The target is a bacterial DUF86 domain-containing protein. Its binding site is formed mostly by helices, together with neighbouring loops, and mixes hydrophobic, polar and charged side chains.

Target sequence: MPIEPDDVVLNKAAIIERSLRRVREEYAADPELRNFTHIDAMTLNIERACQAAIDLALHVVSVRHLGMPQSSGDAFKLLNRAGLLSVKISAAMSSMTGFRNIAVHEYQDLSLEVLHSIAEAGWLDLVAFCREMGVEIRI

Starting minibinder, with 63 residues and two helices: MSERERLREAYLEILQPFMERLRELRRKAHRGELTEDEEVEFAILEDIVYNMLPIYFYFWGND

Modelled complex:
């Protein structure tokens, strides 16, 4: 059952919405990911969207008393265990938190493929996450 | 080196050539130069890479 969104959920969903719109806009301007200005803007906005999703999930875990998450991804698992988030979206969002970590890291080829993946397909998982949390967003 | 780290490195070694070929095909796609066979290969490689990346980050994304 979807929860009734409060102001915090609505605010975090709005951040996700604006950030994803920016990711899509920057990707359209540089779909081969050759321009560091566009790449940096995409990376920043992916990080913003992921952090807002984590904050949204942590908020719901807290207000619904669903437990104590041990890591960034645990919030989504707790939502799934409580029946508030589907297993598919919980797994996708847990993976998304790991993408945030790789954006600062080791293998340029891996980071670029993450950016392509999110811009082409992964943003839909964030839209679905917001919907399952009770908020429709438009990208 | 731990077994976890050894598995992480093995996973990346498997993934790397798929990412390299996908990048090459993406450049050709942007220029409108994919052959019909390469369009099929591009779709297959996208599926492989986009499934392997989430699995990688699920297991090792916080390391």
């Amino acid at each position: 059952m979807p929860i009734e969104p409060d102001d915090v959920v609505l605010n975090k969903a709005a951040i996700i919405e604006r950030s994803l719109r920016r990711v899509r806009e920057e990707y359209a301007a540089d779909p081969e990911l050759r321009n560091f200005t566009h790449i940096d803007a995409m990376t920043l906005n992916i990080e913003r969207a992921c952090q807002a999703a984590i904050d949204l999930a942590l908020h719901v875990v807290s207000v619904r008393h669903l437990g104590m998450p041990q890591s960034s991804g645990d919030a989504f698992k707790l939502l799934n265990r409580a029946g508030l988030l589907s297993v598919k979206i919980s797994a996708a969002m847990s993976s998304m938190t790991g993408f945030r970590n790789i954006a600062v890291h080791e293998y340029q080829d891996l980071s670029l493929e993450v950016l392509h993946s999110i811009a082409e397909a992964g943003w839909l998982d964030l839209v679905a996450f917001c919907r399952e949390m009770g908020v429709e967003i438009r990208i | 080196m731990s077994e976890r780290e050894r598995l992480r490195e093995a996973y990346l070694e498997i993934l790397q050539p798929f990412m390299e070929r996908l990048r090459e095909l993406r450049r050709k796609a942007h220029r409108g130069e994919l052959t019909e066979d390469e369009e099929v290969e591009f779709a297959i490689l996208e599926d492989i890479v986009y499934n392997m990346l989430p699995i990688y980050f699920y297991f090792w994304g916080n390391d």

All structures and binding effects described here were computed, and experiments would be needed to confirm them. Mutations always refer to the binder. Each variant was made from, and compared with, the best design so far, called the working design. At first this was the starting sequence, which could not be placed reliably on the target.

The first variant combined Arg8Lys, Leu12Met and Arg26Lys in helix 1 with Val49Met in helix 2, all at positions with no known contacts. Predicted binding was reduced. These conservative exchanges left the placement uncertain, so no structural cause could be given.

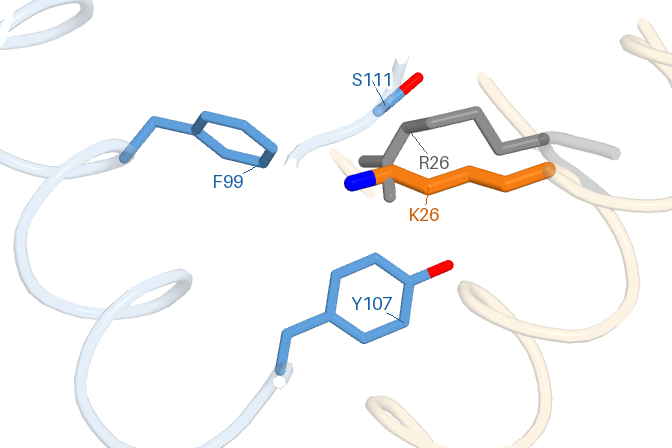
Arg26Lys, with the old side chain in gray overlaid on the new pose, the new one in orange, and target Phe99, Tyr107 and Ser111 in blue. Here and below, any dashes link polar atoms that lie close in one sampled model; the text follows the consensus of the predictions, so the two can differ.

Leu15Met exchanged a branched hydrophobic side chain in helix 1 for a more flexible one. It came out behind in the prediction, again without a defined interface.

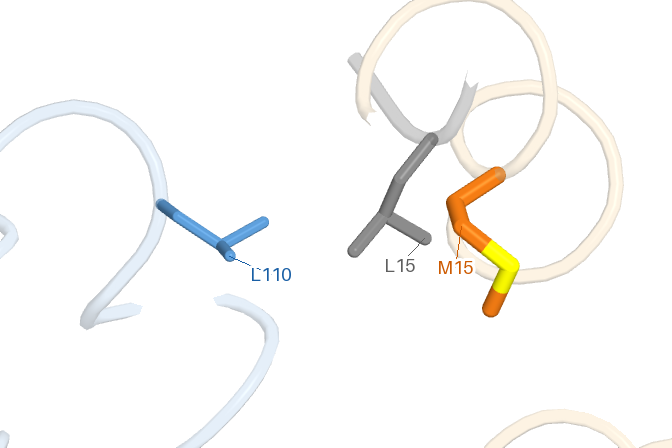
Leu15Met beside target Leu110.

Gly61Thr put a branched side chain in the binder's C-terminal loop and was predicted to be deleterious. The loop may have needed glycine's backbone freedom, although no dependable contacts supported that idea.

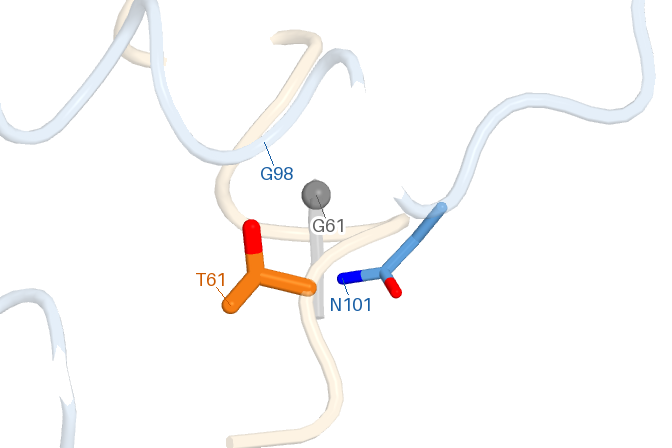
Gly61Thr with target Gly98 and Asn101.

Arg27Trp replaced a positive charge in helix 1 with a large aromatic ring. This variant was predicted to bind more weakly, and its placement was too uncertain to show why.

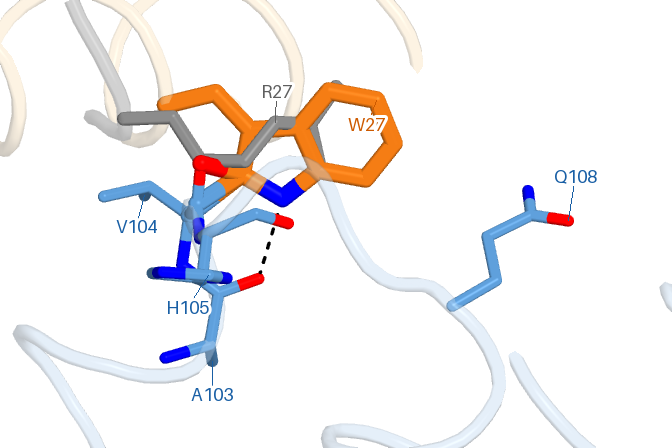
Arg27Trp, with the old binder overlaid on the new pose, near target Ala103, Val104, His105 and Gln108.

Val49His, Tyr56Phe and Phe57Leu in helix 2 were tried together with Gly61Tyr in the loop. Predicted binding was reduced. No clear binding mode emerged, and the loss could not be assigned to any one mutation.

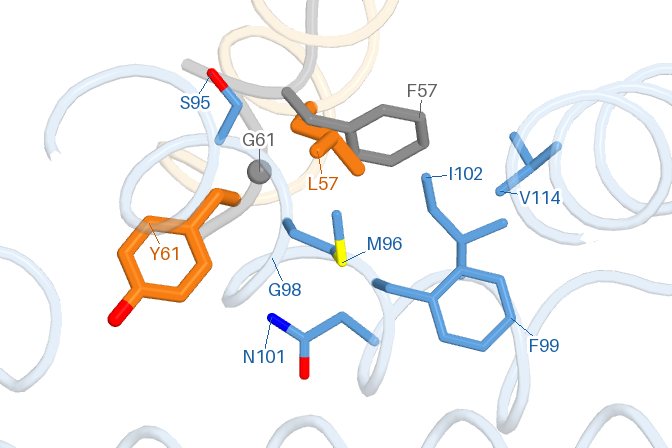
Phe57Leu and Gly61Tyr among target Ser95, Gly98, Phe99, Asn101, Ile102 and Val114.

Tyr56Glu turned an aromatic residue in helix 2 into an acidic one. It was predicted to be deleterious, with no interface to interpret, and the starting sequence remained the working design.

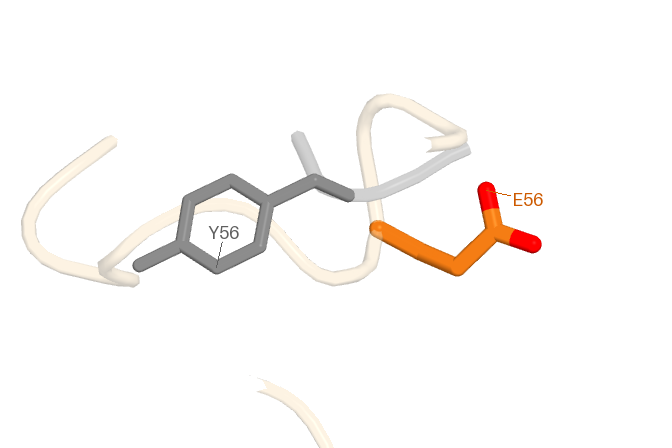
Tyr56Glu, with the old binder overlaid on the new pose and no target residue close enough to draw.

Pro54Gly removed a proline, whose contacts were unknown, from within helix 2. The variant was predicted to bind more tightly and became the working design. The binder now took up a defined position, with the backbone of Gly54 hydrogen-bonded to target Ser95. Proline lacks an amide hydrogen and tends to kink helices, so its removal probably let helix 2 settle against the target. Glycine is itself a poor helix former, and the gain may have owed more to losing proline than to adding glycine.

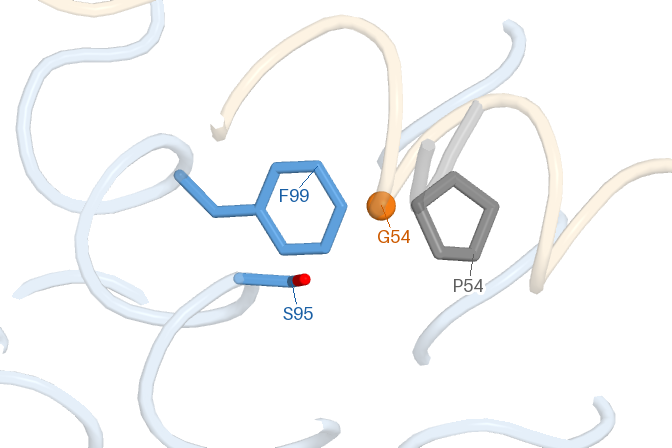
Pro54Gly with target Ser95 and Phe99.

Arg23Gln and Glu46Lys came next. Binder Arg23 had formed a salt bridge with target Glu113, while binder Glu46 had lain close to target Glu120. Predicted binding was improved, and both mutations were kept. Gln23 only grazed target Asp109, but Lys46 formed a salt bridge with Glu120, and binder His30 gained a hydrogen bond to target Glu32. Turning repulsion into attraction at position 46 was the likeliest explanation, though neither mutation was tested alone.

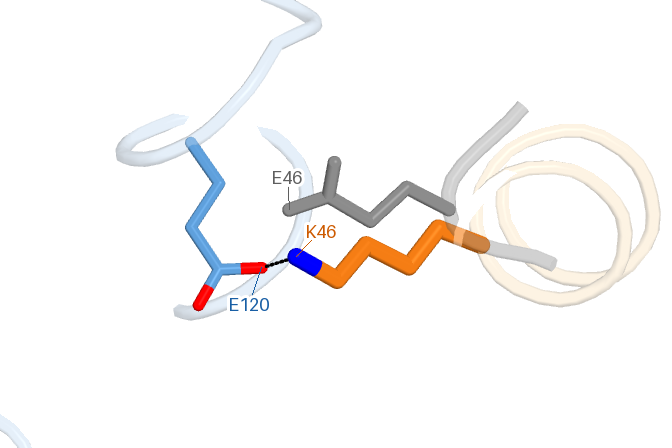
Glu46Lys beside target Glu120.

Met19Ala shortened a helix 1 side chain that had rested against target Asp109, Leu110 and Glu113. It came out behind in the prediction. Of those partners, Ala19 reached only Leu110, which gained contact with binder Leu15 but lost it with binder Tyr56 and Phe57. Thinner packing around this patch may have been the cost.

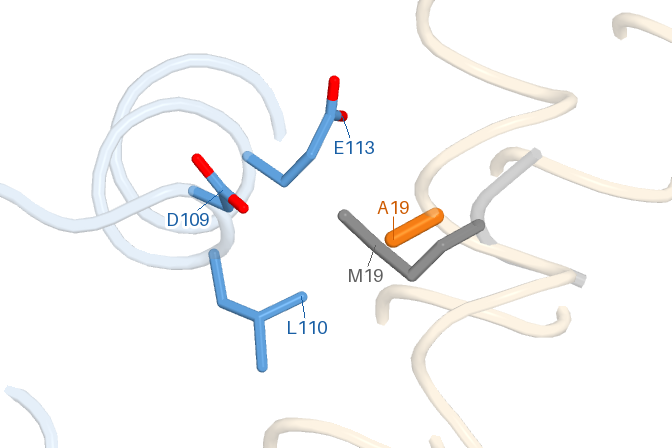
Met19Ala with target Asp109, Leu110 and Glu113.

Another variant combined Met19Gln, Arg26Glu, Tyr56Phe and Phe57Tyr. Binder Met19, Tyr56 and Phe57 had all touched target Leu110, with Phe57 also reaching target Gly98, Phe99, His105 and Val114. Binder Arg26 had made salt bridges to target Glu113 and Glu120 and a hydrogen bond to His116. Predicted binding was greatly reduced, and the binder no longer had a reliable position. Reversing a charge beside target glutamates was a plausible cause, as was adding a hydroxyl to a hydrophobic contact, but the effects could not be separated.

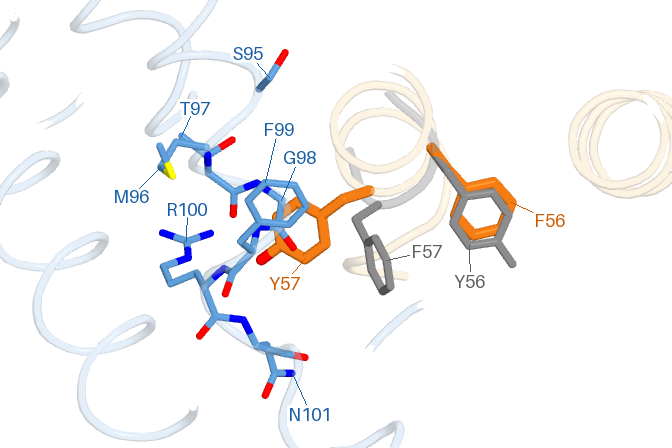
Phe57Tyr and Tyr56Phe, overlaid on the earlier design's pose, with target Ser95 through Asn101.

Met19Ala was then combined with Glu20Ala, His30Phe and Tyr56Phe. Binder Met19 and Tyr56 had shared target Leu110, Glu20 had lacked a steady partner, and His30 had hydrogen-bonded to target Glu32. This set came out ahead in the prediction and became the working design. The binder shifted, with Ala19 against target Asp109 and Leu110, Ala20 brushing Asp109, Phe30 against Glu32 and Phe56 just reaching Val104. Elsewhere, binder Leu15, Gln16 and Gln23 gained packing against target Leu110, Tyr107 and Asp109, respectively. Since Met19Ala alone had been unfavorable, the benefit apparently depended on its companions, perhaps through a reseating of helix 1.

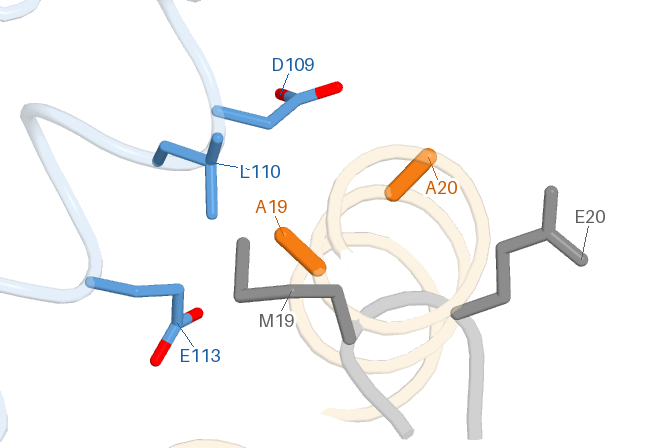
Met19Ala and Glu20Ala with target Asp109, Leu110 and Glu113.

Leu53Ile moved the branch point of a helix 2 side chain lying against target Glu113 and Val114. The mutation was predicted to be beneficial and was carried forward. Ile53 kept both partners and added target Leu110. Binder Tyr50 also gained packing against target Glu120, and binder Asn62 a hydrogen bond to the backbone of target Ser94. Leucine and isoleucine are isomers, so the gain probably reflected a better match in shape.

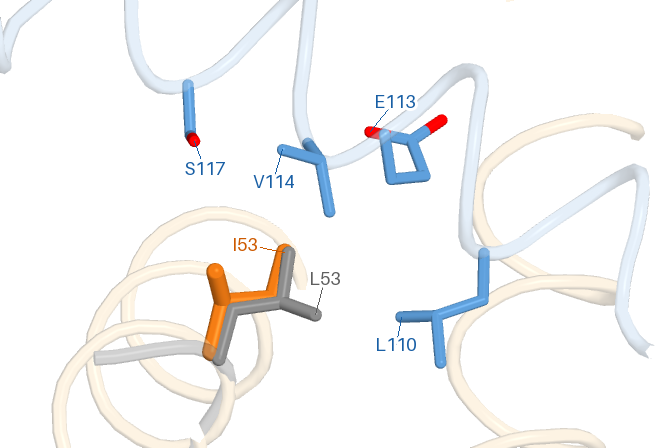
Leu53Ile among target Leu110, Glu113, Val114 and Ser117.

Lys46Leu and Ile53Val altered the lysine paired with target Glu120 and the isoleucine touching target Leu110, Glu113 and Val114. The variant was predicted to bind far more weakly and could not be placed with confidence. Leucine cannot form the salt bridge, and valine has less reach than isoleucine, so either or both could have been responsible.

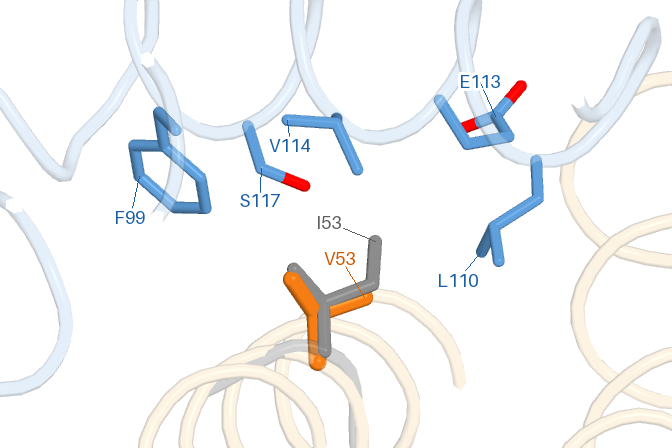
Ile53Val with target Phe99, Leu110, Glu113, Val114 and Ser117.

Ala19Met and Ala20Glu restored the original residues where Ala19 had touched target Asp109 and Leu110 and Ala20 had skimmed Asp109. Predicted binding was reduced. Met19 kept the same partners and Glu20 found no lasting one, while the binder shifted and its Gln16 and Gln23 lost their packing against target Tyr107 and Asp109. The alanines therefore helped as a pair, possibly because a glutamate at position 20 was repelled by Asp109.

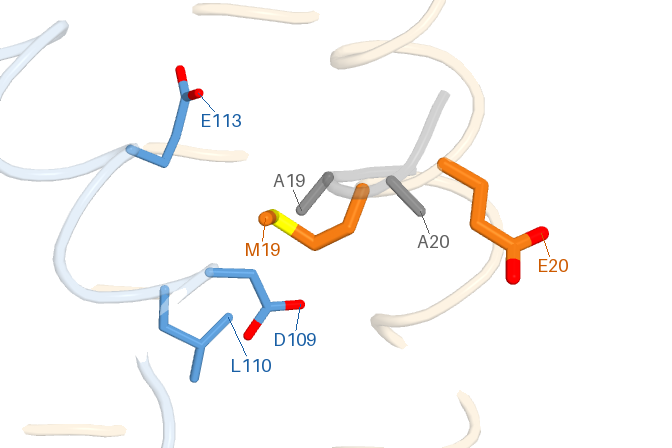
Ala19Met and Ala20Glu with target Asp109, Leu110 and Glu113.

Glu36Asp shortened an acidic side chain in helix 2 that had no consistent contact with the target. Predicted binding was essentially unchanged, and the mutation was not kept. Asp36 likewise had no partner, as fitted a conservative change away from the interface.

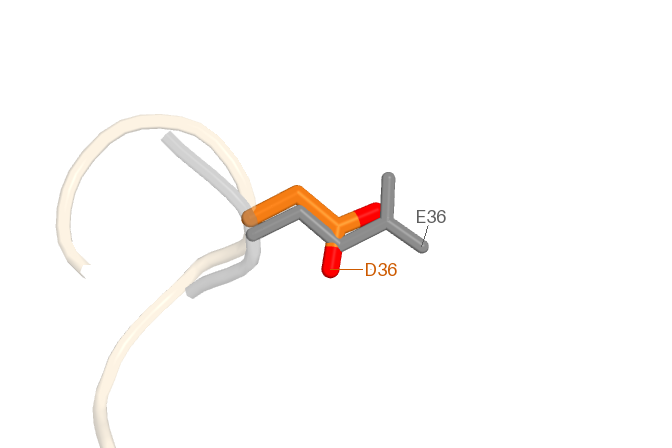
Glu36Asp, with no target residue near enough to draw.

Ala19Ile enlarged the side chain facing target Asp109 and Leu110. It was predicted to be strongly deleterious. Ile19 retained both contacts, but binder Leu15, Gln16 and Gln23 lost packing against target Leu110, Tyr107 and Leu112, respectively. Size alone was an incomplete explanation, since methionine had once outperformed alanine here. More likely, isoleucine's rigid branching near the backbone held the neighbouring helix turns away from the target.

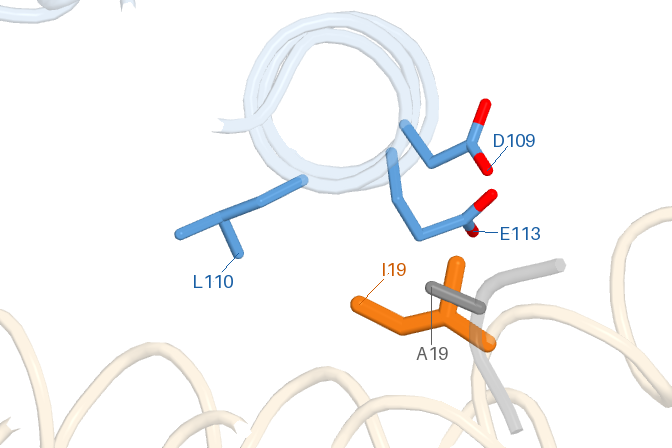
Ala19Ile with target Asp109, Leu110 and Glu113.

Ala19Lys and Gln23Ile changed that same alanine and a glutamine that had touched target Asp109 and Leu112 and hydrogen-bonded to Glu113. The pair came out far behind in the prediction. Lys19 touched only Asp109, without a salt bridge, and Ile23 only Glu113, without a hydrogen bond. The binder also shifted, drawing its Leu12 and Gln16 off target Tyr107. Either mutation may have unseated helix 1.

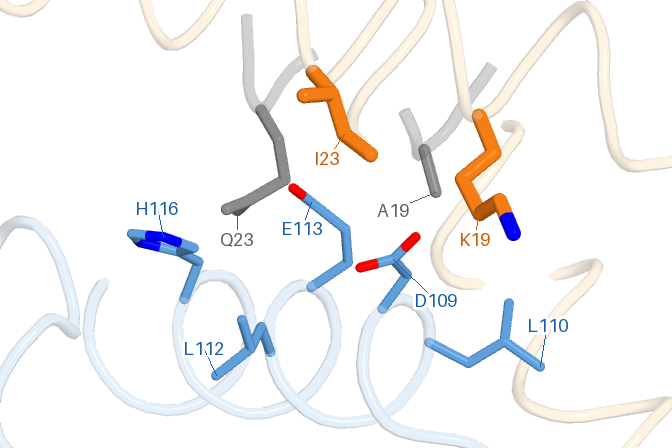
Gln23Ile and Ala19Lys with target Asp109, Leu110, Leu112, Glu113 and His116.

The best design overall carried Met19Ala, Glu20Ala, Arg23Gln, His30Phe, Glu46Lys, Leu53Ile, Pro54Gly and Tyr56Phe. It had a confidently modelled interface and was predicted to bind far more tightly than the start.

Its sequence: MSERERLREAYLEILQPFAARLQELRRKAFRGELTEDEEVEFAILKDIVYNMIGIFFYFWGND

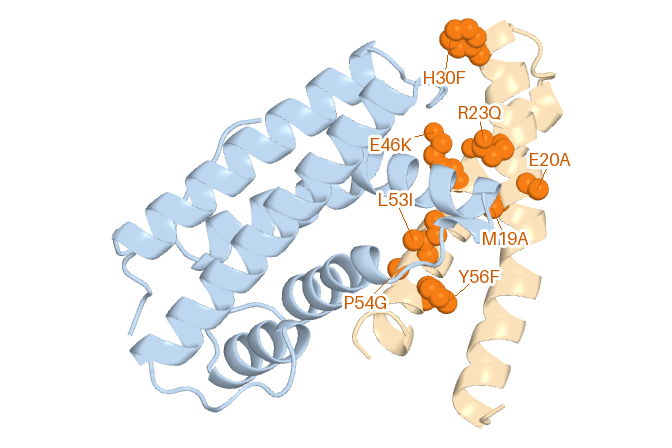
The whole final complex, with the target in pale blue, the binder in pale orange and the side chains that differ from the start as orange spheres.

Against this target, the predictions favored hydrophobic packing bordered by complementary charge. On helix 2, Ile53 covered target Leu110 and Val114, while the ring of Phe57 lay against target Gly98, Phe99 and Ile102. Nearby, the backbones of binder Gly54 and Gly61 hydrogen-bonded to target Ser95 and Asn101. The acidic target residues Glu113 and Glu120 were best met by positive side chains at binder positions 26 and 46, supported by hydrogen bonds from Gln23 and Tyr50. On helix 1, paired alanines at 19 and 20 were preferred, with binder Leu12, Leu15 and Gln16 lying along target Tyr107 and Leu110.

The predictions argued against proline at 54 and isoleucine at 19. With less certainty, because the mutations came in groups, they also argued against acidic residues at 20, 26 or 46, a shorter side chain at 53, and replacing the phenylalanine at 57.